Scientist: What surface does this minibinder cover on its target, a DUF7684 family protein from Rhodobacterales?

Colleague: It covers a hydrophobic strand edge with its neighboring helices, and a second patch rich in aromatic and acidic side chains. Every structure and every verdict on binding here is computed, not measured.

Scientist: The target sequence is: MTKFKCLILIEREVGGDYRNEVSKTLVKAGCLYSLAWGTDCSAWDDSVDWAFLELYDFGDYPEDKFVMTTWHDEETLEETIEFAKHCTEYSDVTLDDIIVLDFAGQERGELIEQLYSAT

The 86-residue binder, our first parent sequence, starts as: QSMTLEEARELQRQLIEIARRLGYSGRARFYLIGSNANIYDADIYNPNGTARALPSSEDATEEERRAFLEFKARKDREGRRYRRRR

The first candidate carries E7K, in the binder's first helix, where Glu7 hydrogen-bonds to target Thr2. What happens?

Colleague: Predicted affinity holds about level, so the parent sequence stays. Lys7 keeps that bond and rests against Thr2, suggesting that this neutral partner accepts either charge.

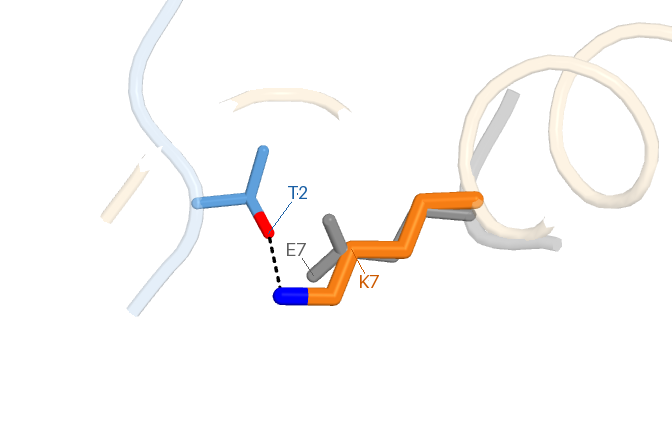
E7K beside target Thr2, with the old side chain gray, the new one orange and target residues blue. In every panel, a dashed line is a polar contact in that particular model; the text goes by what most predictions agree on, which may be fewer bonds.

Scientist: What about F71W? Phe71, in the binder's second helix, nestles among target Asp49, Phe52, Leu53, Tyr61 and Phe66.

Colleague: It roughly ties in silico. Trp71 touches the same residues, so the patch seems to accommodate a larger ring without rewarding it.

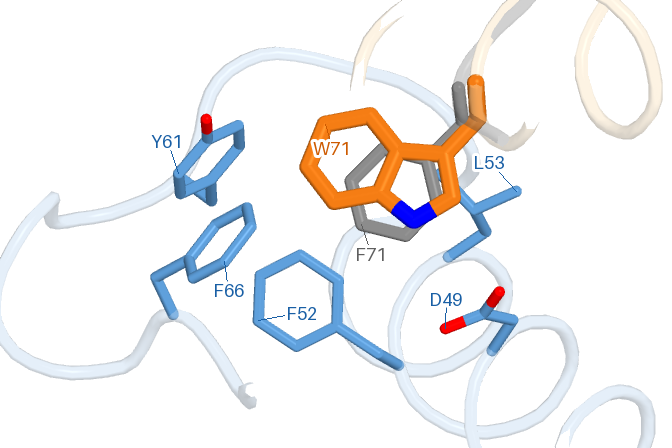
F71W among target Asp49, Phe52, Leu53, Tyr61 and Phe66.

Scientist: And L22E with R80K? Binder Leu22 touches target Asp17, Tyr18 and Glu21. Arg80, in a binder loop, pairs with target Glu63, touches Phe66 and Met68, and bonds to Thr69 through the backbone.

Colleague: The prediction hardly moves. Glu22 sits near the like-charged target Asp17, and Lys80 keeps only the packing, so the lost polar links appear dispensable.

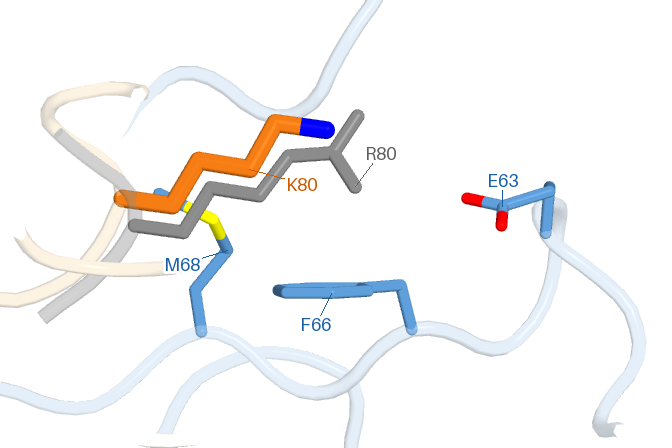
R80K with target Glu63, Phe66 and Met68.

Scientist: Next are L32Q and E64Q. Leu32, on the binder's first strand, touches target Ile99, while binder Glu64 lies against target Trp50 and Phe58.

Colleague: Computed affinity is much the same. Both glutamines preserve those contacts, which may be why, and Gln32 adds a hydrogen bond to target Asp97.

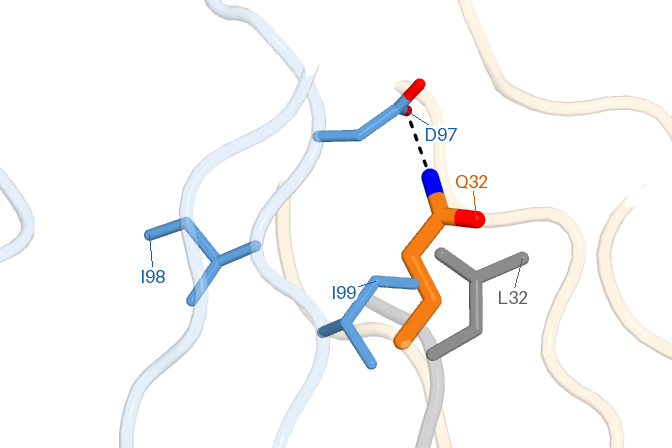
L32Q beside target Asp97, Ile98 and Ile99.

Scientist: How about L11M with K75W? Binder Leu11 touches target Phe4, Leu26 and Ile99. Lys75, in the second helix, forms a salt bridge with target Asp49, touches Phe66, and hydrogen-bonds to Thr69 and the Val67 backbone.

Colleague: Predicted affinity falls. Met11 loses target Leu26, and Trp75 lies on target Phe66 and Met68 without any of lysine's polar bonds. Losing that network is a plausible cause, though the swaps aren't separated.

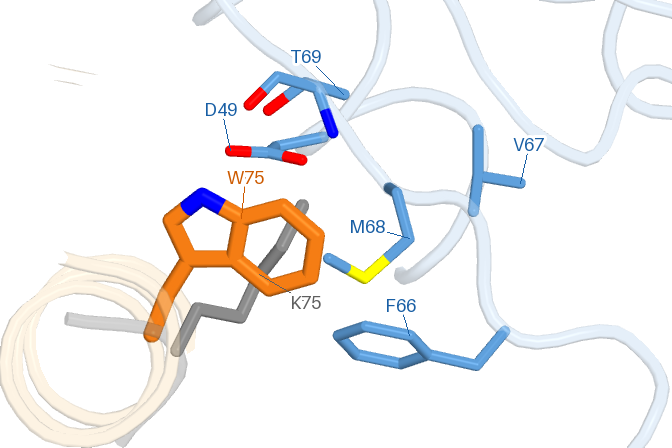
K75W with target Asp49, Phe66, Val67, Met68 and Thr69.

Scientist: What of R21Q with R74Q? Binder Arg21 pairs with target Glu21, and binder Arg74 bonds to target Tyr61 and Glu63.

Colleague: This candidate about matches the parent sequence in silico. Neither glutamine holds a lasting contact, so those links probably contribute little, as is common when water competes for charged groups.

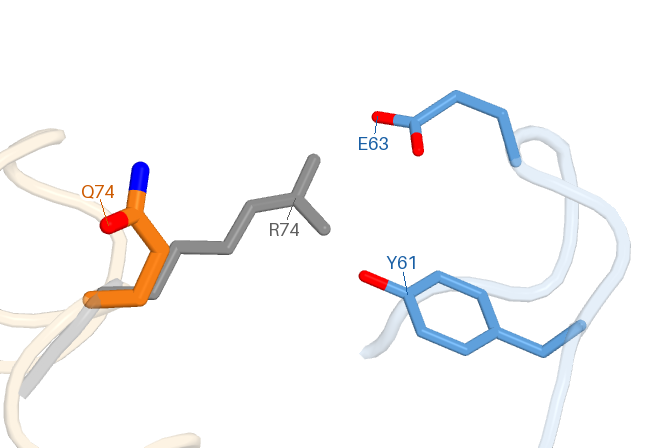
R74Q near target Tyr61 and Glu63.

Scientist: Then I33V with A60L? Binder Ile33 pairs backbones with target Ile98 and touches it, Glu113 and Tyr116. Ala60, in a binder loop, meets target Trp50.

Colleague: The pair underperforms in silico. Val33 no longer reaches target Glu113, while Leu60 still meets Trp50. Either thinner packing at the strand or extra bulk in the loop could be responsible.

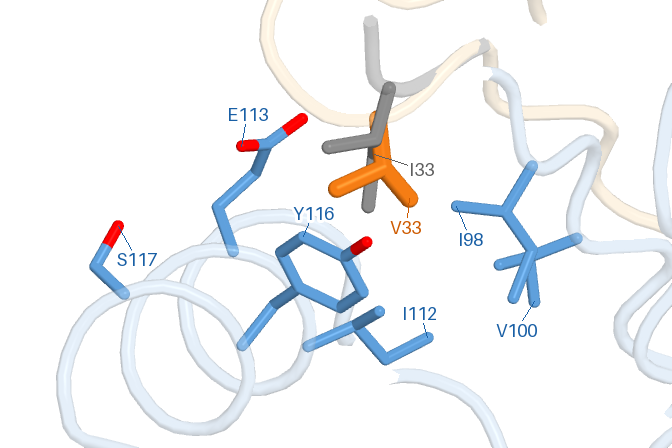
I33V with target Ile98, Val100, Glu113 and Tyr116.

Scientist: L54I changes a binder loop residue resting on target Gly15. How does it fare?

Colleague: There is little change in predicted affinity. Ile54 touches target Asp46 instead, perhaps trading one modest contact for another.

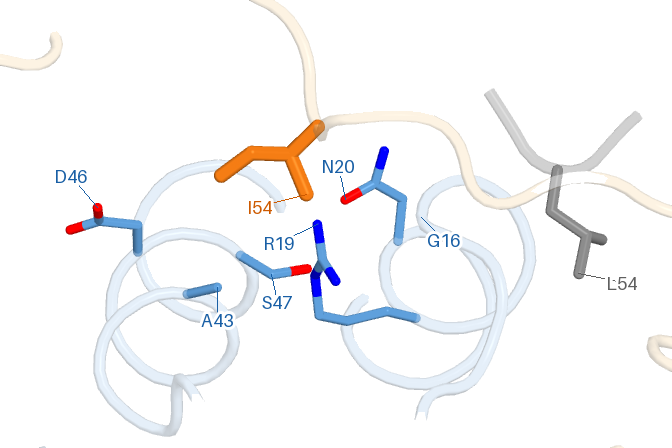
L54I near target Gly16, Arg19 and Asp46, with the old binder laid onto the new pose.

Scientist: And Q1E, where the binder's first residue only grazes target Thr2 and Asp97?

Colleague: Modelled affinity stays about where it is. Glu1 remains just as peripheral, which probably makes its charge unimportant.

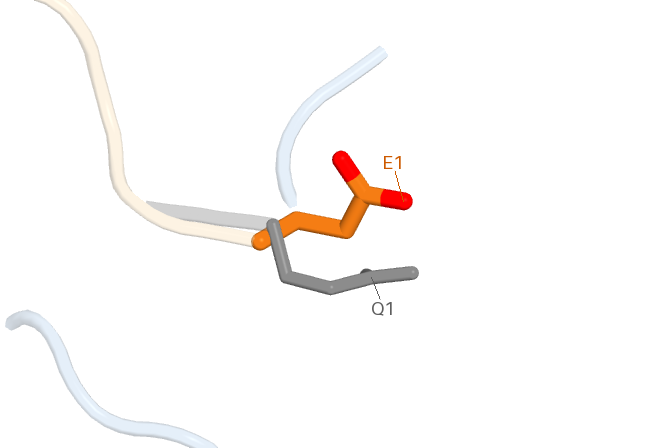
Q1E, with no target residue near enough to draw.

Scientist: What about R27H? Arg27, on the binder's first strand, brushes target Arg12, Phe103 and Gly105.

Colleague: It comes out roughly even in silico. His27 merely skims target Ala104, so neither side chain seems to supply much grip.

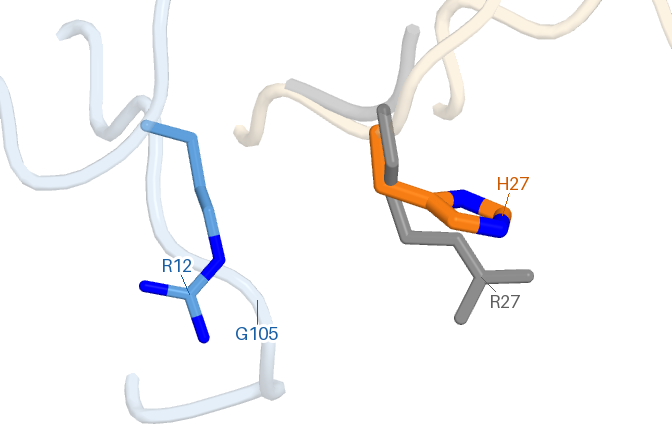
R27H near target Arg12 and Gly105.

Scientist: Now Y31Q with N38I. Binder Tyr31 pairs backbones with target Val100, touches Val100 and Gly109, and hydrogen-bonds to the Gly109 backbone. Asn38, on the binder's second strand, grazes target Glu113.

Colleague: Predicted affinity rises, and both swaps enter the parent sequence. Gln31 keeps the hydrogen bonds but stops packing against target Val100, and Ile38 has no stable partner. Some contacts elsewhere vanish too, so the contacts don't explain the gain, and neither swap can take sole credit.

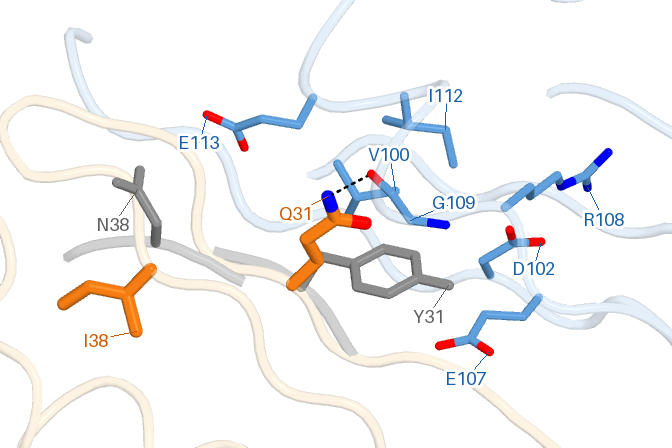
Y31Q and N38I with target Val100, Gly109 and Glu113.

Scientist: From there, what do A19L and A53G do? Ala19, in the binder's first helix, touches target Tyr18, while its loop residue Ala53 has no regular partner.

Colleague: Computed affinity falls. Leu19 still meets target Tyr18 and Gly53 brushes target Arg19, but the binder shifts, losing contacts along target Leu101, Asp102 and Phe103. Crowding by leucine or a looser glycine loop might cause that.

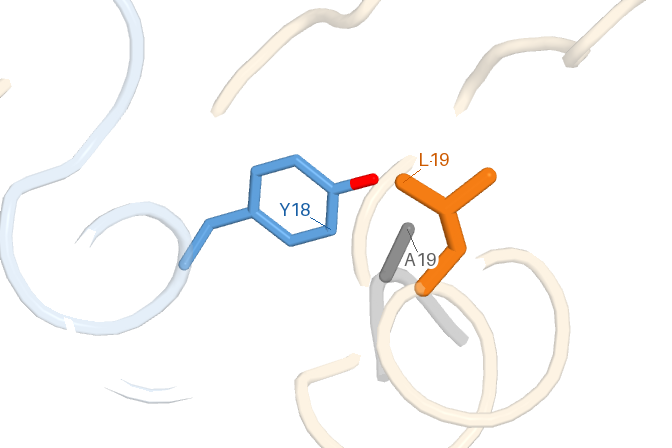
A19L against target Tyr18.

Scientist: And Q14E with Q31L? Binder Gln14 lies against target Thr25, and binder Gln31 bonds to the backbones of target Val100 and Gly109.

Colleague: In silico, this underperforms the parent sequence. Glu14 keeps its contact. Leu31 touches target Val100, Gly109 and Ile112, but its side chain cannot make the Gly109 hydrogen bond that tyrosine and glutamine share. That may matter, though the new charge at position 14 could too.

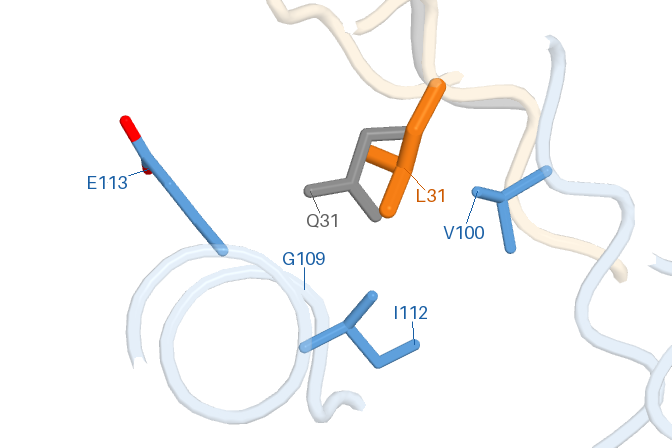
Q31L among target Val100, Gly109, Ile112 and Glu113.

Scientist: What does I39N do? Ile39, on the binder's second strand, leans on target Glu113.

Colleague: Predicted affinity is essentially unchanged. Asn39 hydrogen-bonds to that glutamate, apparently a fair exchange for the packing.

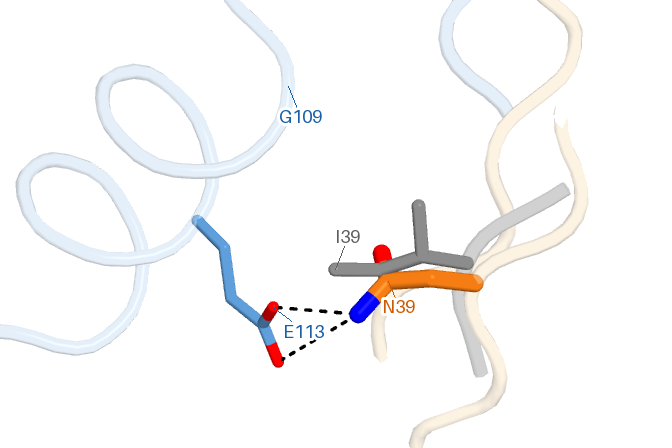
I39N with target Gly109 and Glu113.

Scientist: E7K comes up on this parent sequence too, with binder Glu7 still bonded to target Thr2.

Colleague: Again it is about a draw in silico. Lys7 now touches Thr2 without the hydrogen bond, which suggests the bond counts for little.

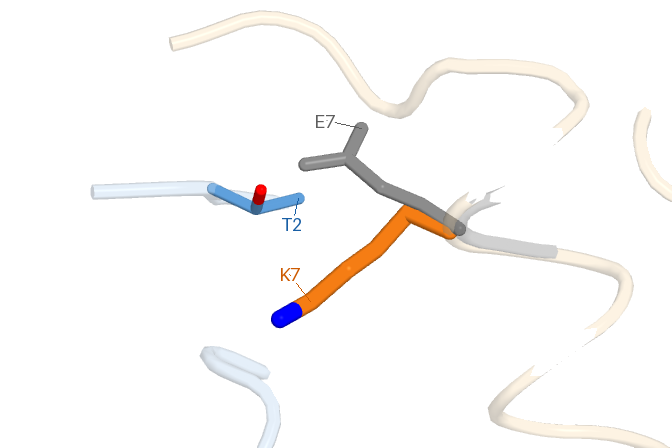
E7K next to target Thr2.

Scientist: How about Q1M with R27L? Binder Gln1 skims target Thr2 and Asp97, and binder Arg27 lightly meets target Arg12, Asp102, Phe103 and Ala104.

Colleague: Here predicted affinity falls. Met1 stays marginal, and Leu27 settles against target Gly105. The contacts offer no clear cause, but both positions tolerate polar replacements, so greasy side chains may suit these fringes poorly.

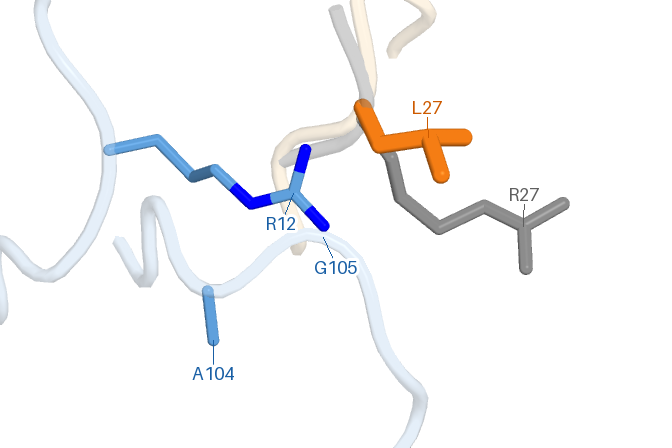
R27L near target Arg12, Ala104 and Gly105.

Scientist: And A42L? Ala42, on the binder's second strand, makes no lasting contact with the target.

Colleague: It outperforms the parent sequence in silico and is kept. Leu42 packs against target Leu101 and Phe103 and pairs backbones with Asp102. The binder shifts, its Asn36 gaining a backbone bond to target Ile98 while its Met3 leaves target Thr2 and Phe4. Leucine probably reaches a hydrophobic patch that alanine is too short to cover, favoring a pose with the second strand along the target's edge.

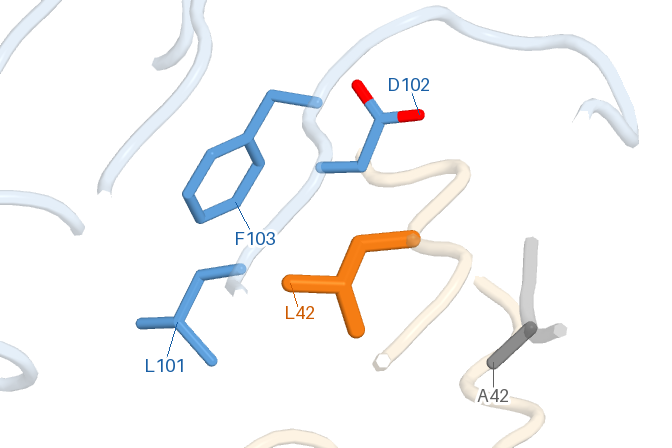
A42L with target Leu101, Asp102 and Phe103, with the old binder laid onto the new pose.

Scientist: Which design comes out best overall?

Colleague: That one, carrying Y31Q, N38I and A42L. It far outperforms the starting design in silico, and its interface is predicted with confidence.

Its sequence is: QSMTLEEARELQRQLIEIARRLGYSGRARFQLIGSNAIIYDLDIYNPNGTARALPSSEDATEEERRAFLEFKARKDREGRRYRRRR

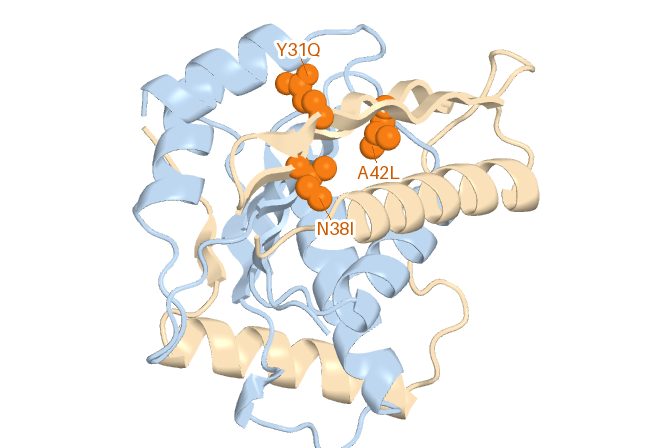
The final complex, with the target pale blue, the binder pale orange and the side chains from Y31Q, N38I and A42L as orange spheres.

Scientist: So what does this target want from a binder?

Colleague: The predictions favor a strand paired with the target's edge from Ile98 to Asp102. Binder residues 36 to 42 finally supply it, with a hydrophobic leucine at 42 covering target Leu101 and Phe103. Nearby, they favor a hydrogen-bonding glutamine at binder position 31, facing target Gly109 and Glu113, together with isoleucine at 38.

On the other patch, the favored model sets binder aromatics Phe68 and Phe71 against the target helix bearing Asp49 and Leu53, with positive Lys72 and Lys75 meeting its acids. The binder's first helix surrounds target Tyr18 with nonpolar Ile18, Ala19 and Leu22. Several of these positions are never varied, so their roles rest on the modelled structure alone.

Scientist: And what should a designer avoid?

Colleague: The unfavorable swaps all come in pairs, so each warning is tentative. The predictions lean against replacing binder Lys75 with an aromatic, enlarging Ala19 or Ala60, shortening Ile33, or putting purely hydrophobic side chains at positions 1, 27 and 31. Changing peripheral charges does little for predicted affinity, whereas covering the hydrophobic patch on the target's strand raises it.